# A nanobody against a Helicobacter DUF7768 domain-containing protein

The surface covered by the nanobody on this Helicobacter DUF7768 domain-containing protein was a largely polar patch of helices and loops, with a few hydrophobic side chains among the charged ones. All structures and binding changes described here were predicted by computer, and none was measured.

Target sequence: MIVFVCSPYLAVLQGRRKQKEALKQVYAYARAGSKAVKDMGYTPLSPVLCFRDVFNESIERDRALLGSSYLLRVSQGIMIVNTPYNKYSHGMKKEIELAKQLGLSIYECEYKE

Starting nanobody: EVQLVESGGGVVQPGRSLRLSCAASGFDFSEYRMSWVRQAPGKGLEWIGDIFHPENIDYNPSLKSLVTISRDDSTNTLYLQMNSLRAEDTAIYYCAKPNLYNAEVLDLWGKGTLVTVSS

Predicted structure:
């Protein structure tokens, strides 16, 4: 079973001024969600980890979002990583809405710093 | 297709206030941190500040008491309120979308709007 890892990217980068530290946090959230999926006995699929250093999201955001939607459509579940940035993440909102439309199994995990 | 259009510039007297607007189109404005920068005649770009959401605004410390940045995501509009204007505030004012990975790089910026503070 493939479970899509839904974690914040753009909102984390824009929530603070130190981009290297923000990217580190972005990847930490994605890894935590992926590990939660693995611990359930499923196969994680994180667009954040898959697209690492592939898209320049400053100017290629639409392409990255389209790619994430393709990855979501091949998944059977979605793992939502709960973070302080979720309420500001339009990408996560769109992914969760699409997951509901596709009838995917919905899972959540908490991130503890 | 992707545009940032500043407006509200003009000639104002010292000590007065001015509000600049920036209309954004062609991208999902509400997802992005937006910046104001300015360039005085013969000088380099000066960062004024930027905003992600109303509780996440950063200002150039030297201008913080003089400016207020706000945004209206329902109308895709960025605002700059400037108070107690001085002659040294004469500049072309730009709104911009900074690069996600290097805030010193601007991915998008407009043509600017000229503010002249003069008697």
């Amino acid at each position: 079973m493939i479970v899509f890892v839904c974690s914040p990217y753009l909102a984390v980068l824009q929530g603070r001024r130190k981009q290297k530290e923000a990217l580190k946090q972005v990847y930490a959230y994605a890894r935590a969600g992926s590990k939660a999926v693995k611990d359930m006995g499923y196969t994680p699929l994180s667009p954040v980890l898959c697209f690492r250093d592939v898209f320049n999201e400053s100017i290629e955001r639409d392409r990255a979002l389209l790619g994430s939607s393709y990855l979501l459509r091949v998944s059977q579940g979605i793992m939502i990583v709960n973070t302080p940035y979720n309420k500001y993440s339009h990408g996560m909102k769109k992914e969760i809405e699409l997951a509901k439309q596709l009838g995917l199994s919905i899972y959540e995990c908490e991130y503890k710093e | 297709e992707v545009q940032l259009v500043e407006s509200g510039g003009g000639v104002v007297q010292p000590g007065r206030s001015l509000r600049l607007s920036c209309a954004a189109s062609g991208f999902d404005f509400s997802e992005y941190r937006m910046s104001w920068v300015r360039q005085a005649p013969g000088k380099g770009l000066e960062w004024i500040g930027d905003i992600f959401h109303p509780e996440n605004i950063d200002y150039n410390p030297s201008l913080k008491s003089l400016v207020t940045i706000s945004r209206d995501d329902s109308t895709n509009t960025l605002y700059l309120q400037m108070n107690s204007l001085r002659a040294e505030d004469t500049a072309i004012y730009y709104c911009a979308k900074p690069n996600l990975y290097n805030a010193e790089v601007l991915d998008l910026w407009g043509k600017g709007t000229l503010v002249t503070v003069s008697s």

Residues are numbered sequentially along each chain, without an antibody numbering scheme. All three binder CDR loops met the target helix around Gln14. CDR1 also reached target Arg61 and His90, CDR2 reached Arg17 and Tyr88, and CDR3 lay against the loop around Ser58. Each mutant was made from the reference, the best design at that point, and compared with it.

## CDR1 and the edge of CDR2

Glu31Asn, in CDR1, ranked worse than the starting design. The glutamate had formed a salt bridge with target Arg61, rested against Leu10 and His90, and hydrogen-bonded through its backbone to Gln14. The shorter, neutral asparagine could not supply the charge, a plausible cause, although the mutant could not be placed reliably.

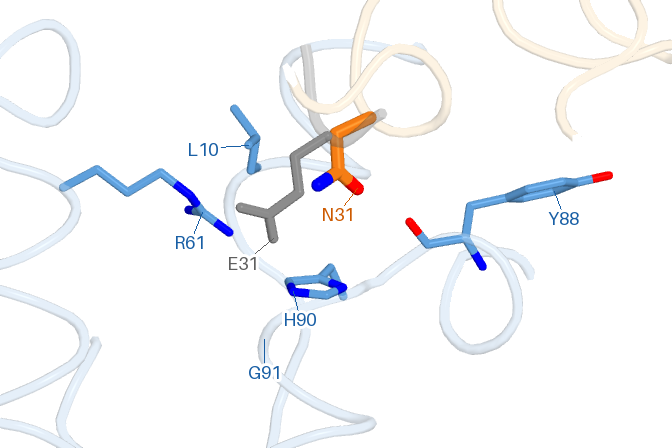
Glu31Asn, with the old side chain in gray, the new one in orange, and target Leu10, Arg61, Tyr88, His90 and Gly91 in blue. Throughout, dashed lines are the polar contacts of just the one model drawn; only those that persist from model to model count as bonds in the text.

Glu31Gly also had a negative predicted effect. Glycine removed the side chain that had met target Leu10, Arg61 and His90, and the resulting pose was uncertain. Together, the replacements suggested that glutamate's charge, reach or both mattered.

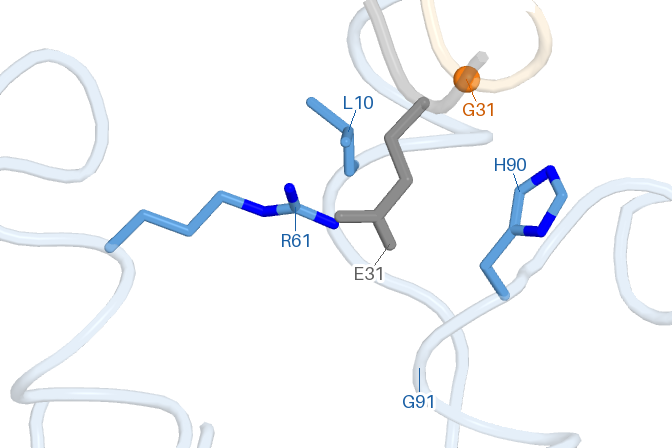
Glu31Gly beside target Leu10, Arg61, His90 and Gly91.

Arg33His, further along CDR1, ranked worse. Arginine had lain against target Gln14, hydrogen-bonding to it through its own backbone while its side chain bonded to the Gln14 backbone. Histidine probably lacked the reach for this arrangement, but its contacts could not be established.

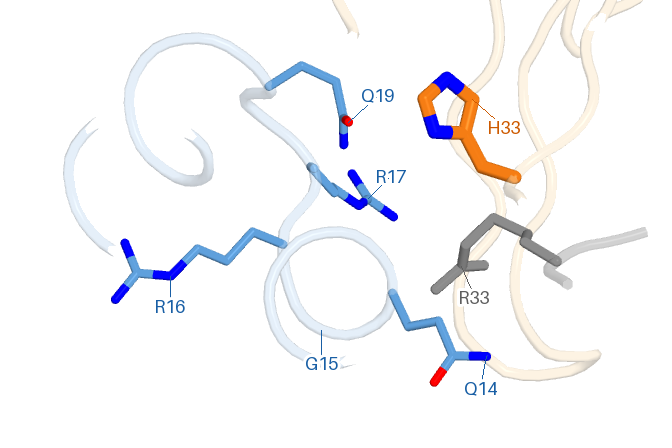
Arg33His with target Gln14, Gly15, Arg16, Arg17 and Gln19.

The predicted effect of Glu55Leu, in CDR2, was negative. The glutamate had only grazed target Tyr88, and the leucine mutant gave no dependable pose, so the contacts did not explain the result.

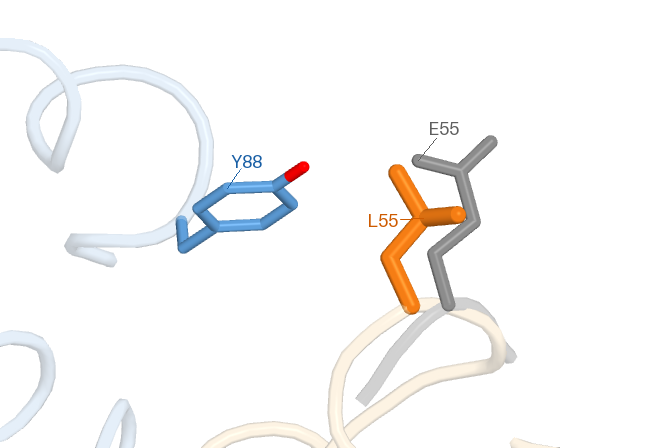
Glu55Leu laid onto the earlier design's pose, near target Tyr88.

## Aspartates opposite target Arg17 and Lys94

Asp50Thr, in CDR2, ranked about level with the reference and was not kept. The salt bridge to target Arg17 disappeared, and threonine found no lasting contact. Binder Arg33 moved a hydrogen bond from the backbone of target Gln14 to that of Leu13, while CDR3 lost a contact with target Leu23 and a bond to Ser58. The bridge seemed dispensable in this setting.

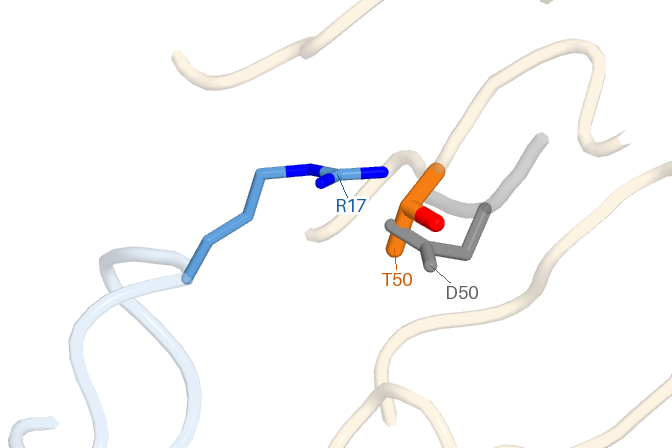
Asp50Thr opposite target Arg17.

Asp28Asn, in CDR1, had a roughly neutral predicted effect, leaving the starting design as the reference. A salt bridge with target Lys94 gave way to a hydrogen bond with His90, and binder Tyr101 lost touch with target Leu23. One polar contact may have compensated for the other.

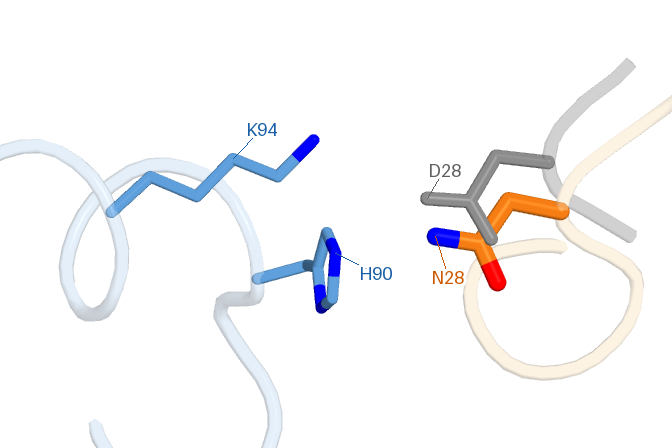
Asp28Asn with target His90 and Lys94.

## The loops around target Gln14 and Tyr88

Leu100Pro, in CDR3, ranked better and became the reference. Leucine had touched target Leu10, Leu13, Gln14, Glu57 and Ser58, with a backbone hydrogen bond to Ser58; proline kept only Leu10 and Gln14. Binder Tyr101 settled against target Glu57 but lost Tyr9 and Leu23, and binder Asp107 lost its bond to target Ser58. These losses did not explain the improvement, though proline may have stiffened the loop in a useful shape.

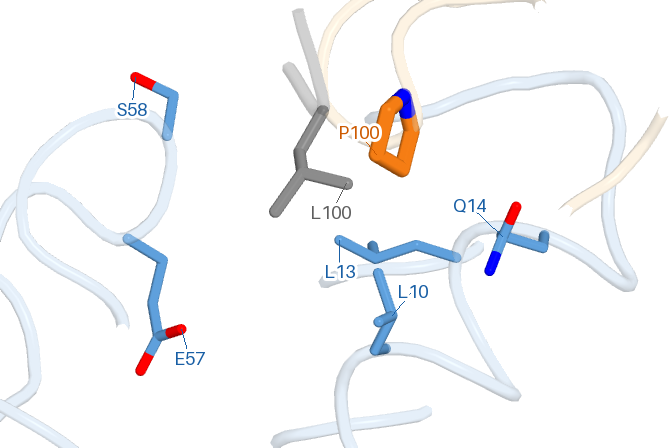
Leu100Pro among target Leu10, Leu13, Gln14, Glu57 and Ser58.

For Phe52Ala, in CDR2, the predicted effect was negative. The ring had covered target Ala11, Gln14, Gly15 and Tyr88, whereas alanine merely brushed Gln14 and Gly15. Binder Glu31 and Pro100 also lost contact with target Gln14, although Pro54 reached target Tyr85. Alanine was probably too small to cover this face of the helix.

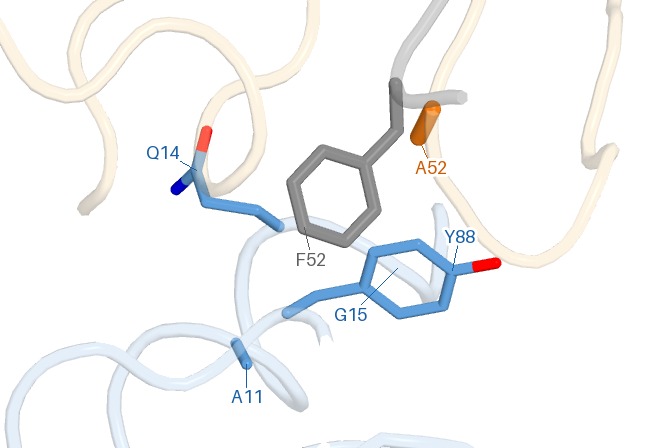
Phe52Ala against target Ala11, Gln14, Gly15 and Tyr88.

Arg33Ile ranked far worse. Isoleucine's branched hydrocarbon side chain could not reproduce arginine's hydrogen bond to the backbone of target Gln14. That loss may have contributed, though no trustworthy pose emerged to confirm it.

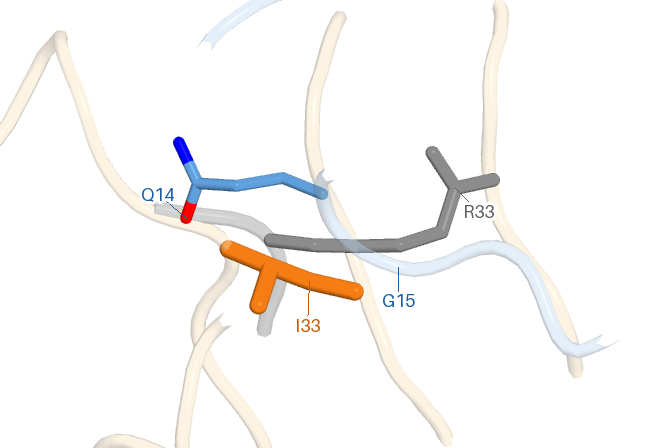
Arg33Ile near target Gln14 and Gly15.

Tyr101Ala, in CDR3, had a negative predicted effect. Tyrosine had leaned on target Leu13, Glu57 and Ser58. Alanine made only a backbone hydrogen bond to target Gln19, and binder Glu31 lost its bond to target Gln14. The new bond apparently did not make up for the missing side chain.

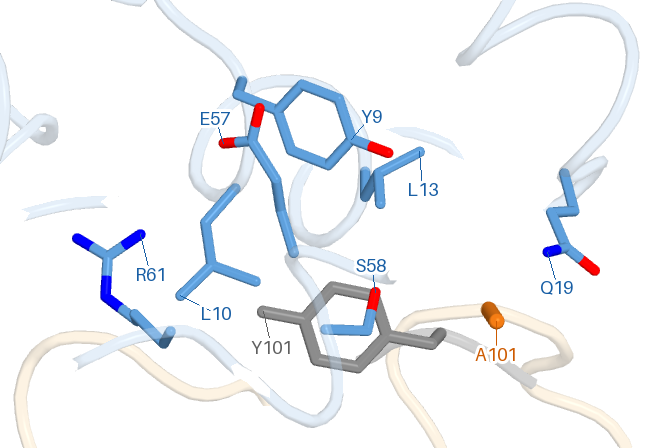
Tyr101Ala with target residues including Leu13, Gln19, Glu57 and Ser58.

Phe52Leu left the ranking essentially unchanged and was not adopted. Leucine stayed against target Gln14 while giving up Ala11, Gly15 and Tyr88. Set beside the alanine result, this suggested that the position needed some hydrophobic bulk but could do without an aromatic ring.

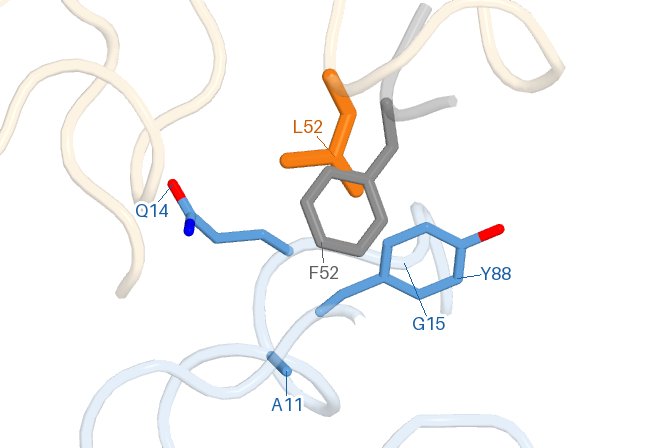
Phe52Leu against target Ala11, Gln14, Gly15 and Tyr88.

The predicted effect of Arg33Tyr was strongly negative. Where arginine had hydrogen-bonded to target Gln14, tyrosine's placement was unresolved. Since histidine, isoleucine and tyrosine all ranked lower, arginine's flexible length and hydrogen-donating tip appeared hard to replace.

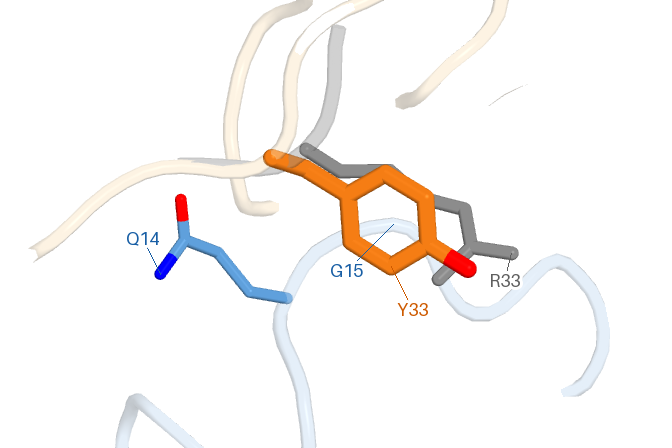
Arg33Tyr near target Gln14 and Gly15.

His53Leu, in CDR2, ranked worse. In this reference, histidine both lay against target Tyr88 and hydrogen-bonded to it. Leucine preserved only the packing, suggesting that a polar ring suited the tyrosine better than a purely hydrophobic partner did.

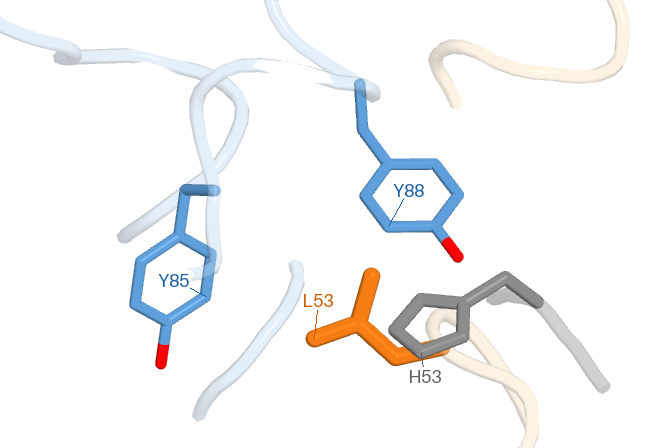
His53Leu beside target Tyr85 and Tyr88.

Pro98Ser, in CDR3, had a positive predicted effect and joined Leu100Pro in the reference. Proline had made no persistent contact, and serine scarcely reached target Gln14. However, the backbones of binder Asn99 and Pro100 gained hydrogen bonds to that glutamine, and Tyr101 met target Tyr9. Binder Glu31, Asp58 and Pro100 lost contacts with target Gln14, Arg17 and Leu10, respectively. Removing proline's constraint may have let the loop present its backbone to Gln14.

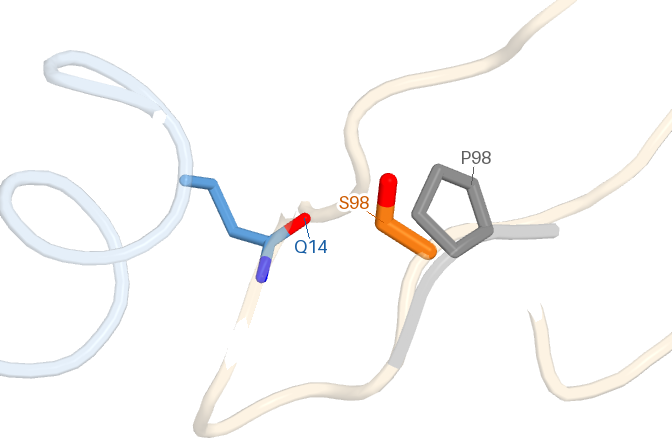
Pro98Ser near target Gln14.

## CDR3 and the target stretch from Arg17 to Gln19

Glu104Phe, in CDR3, ranked worse. Glutamate had lain along target Arg17 and Lys18 and formed a salt bridge with the lysine. Phenylalanine retained only the Arg17 contact, and an uncharged ring was presumably a poorer match for this basic loop.

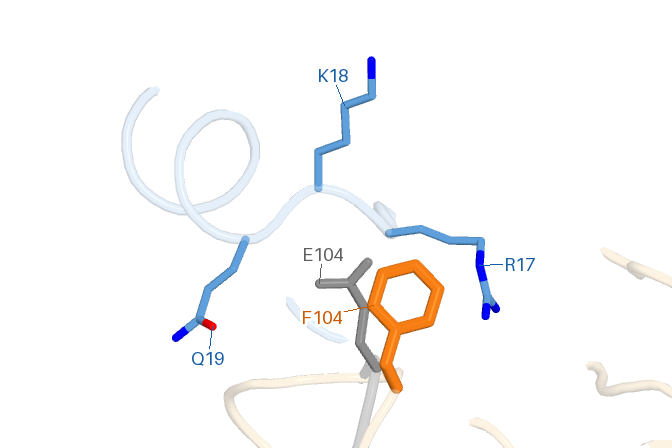
Glu104Phe with target Arg17, Lys18 and Gln19.

Asn102Asp, also in CDR3, made no appreciable difference to the ranking and was not carried forward. These similarly shaped side chains both rested on target Gln19, and the added charge found no salt bridge.

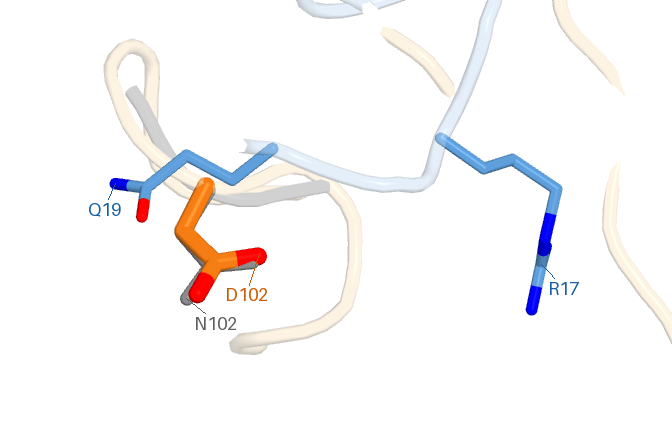
Asn102Asp beside target Arg17 and Gln19.

With Asp50Asn, the predicted effect was negative. The neutral amide lost the salt bridge to target Arg17 and held no other contact. Charge loss alone was an incomplete explanation, because threonine had been tolerated here. Either the side chain's shape or the altered CDR3 of this reference could have made the difference.

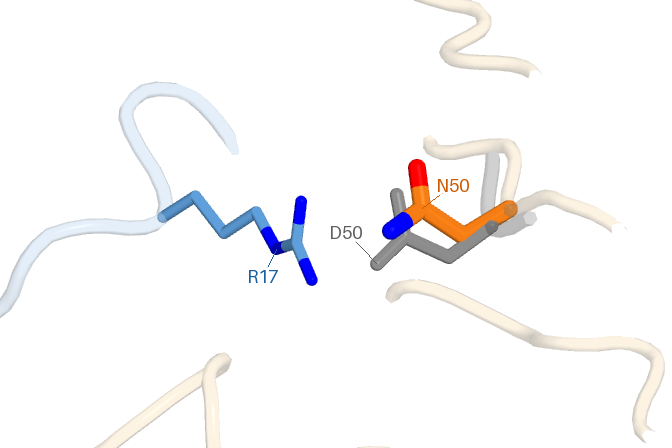
Asp50Asn opposite target Arg17.

Tyr101Gln ranked better and was carried into the reference. Tyrosine had by then been contacting target Tyr9, Glu57, Ser58 and Arg61, with a hydrogen bond to the Glu57 backbone. Glutamine preserved the position's backbone bond to target Gln19 and lay along target Asn56, Ser58 and Ile59, while binder Pro100 gained contact with Ser58. A flexible polar side chain may have fitted this mostly polar loop better than the ring, while offering reach that alanine lacked.

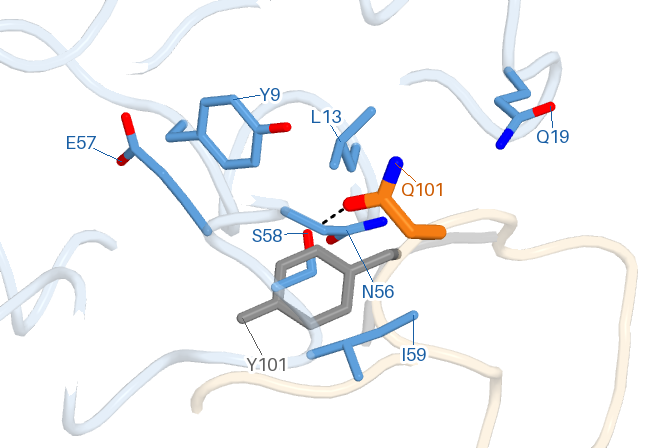
Tyr101Gln with target residues including Tyr9, Gln19, Asn56, Glu57, Ser58 and Ile59.

Asp50Arg ranked far worse. It replaced the salt bridge with a positive charge close to target Arg17, making repulsion a likely cause. Binder Arg33 left its own position against that arginine and bonded to the backbone of target Arg16. Binder Ala103 gained contact with target Gln14, and Gln101 lost its bond to target Gln19.

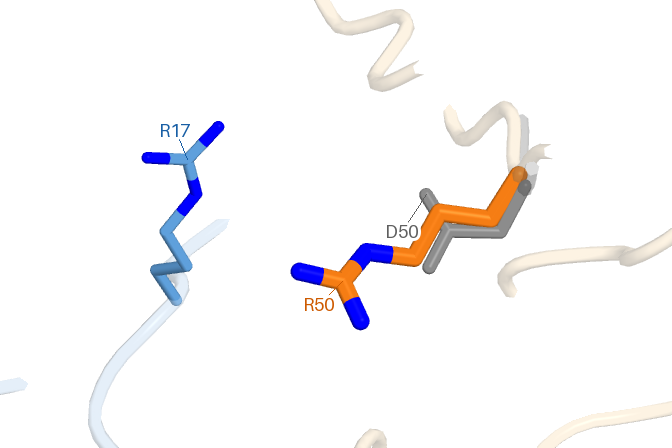
Asp50Arg opposite target Arg17.

## The interface as a whole

The best design combined Pro98Ser, Leu100Pro and Tyr101Gln, all in CDR3. It ranked far better than the starting nanobody, and its interface was predicted with moderate confidence.

Final nanobody: EVQLVESGGGVVQPGRSLRLSCAASGFDFSEYRMSWVRQAPGKGLEWIGDIFHPENIDYNPSLKSLVTISRDDSTNTLYLQMNSLRAEDTAIYYCAKSNPQNAEVLDLWGKGTLVTVSS

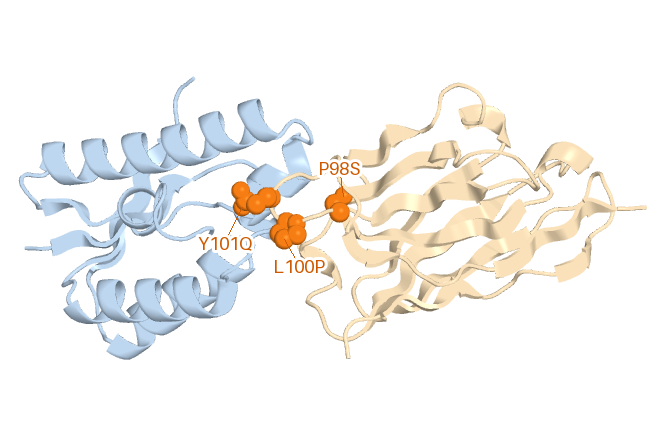
The final complex, with the target in pale blue, the binder in pale orange and the side chains changed from the start as orange spheres.

The predictions favored a binder built around target Gln14, with Arg33 hydrogen-bonding to it, phenylalanine or leucine at position 52 covering it, and the CDR3 backbone adding further bonds. In CDR3 they preferred serine at 98 and proline at 100, probably for loop shape, and glutamine at 101 against the target's Ser58 loop. Around this core they favored His53 beside target Tyr88 and acidic residues facing basic ones: binder Glu31 at target Arg61, Asp50 at Arg17, and Glu104 by the Arg17 and Lys18 loop.

Binder positions 28 and 102 accepted either aspartate or asparagine, and position 50 tolerated threonine in the starting design. The changes to avoid for predicted binding were, above all, replacing Arg33 or putting a positive charge at position 50. Shortening and neutralizing Glu31, trimming position 52 or 101 to alanine, and making position 53, 55 or 104 hydrophobic were also disfavored.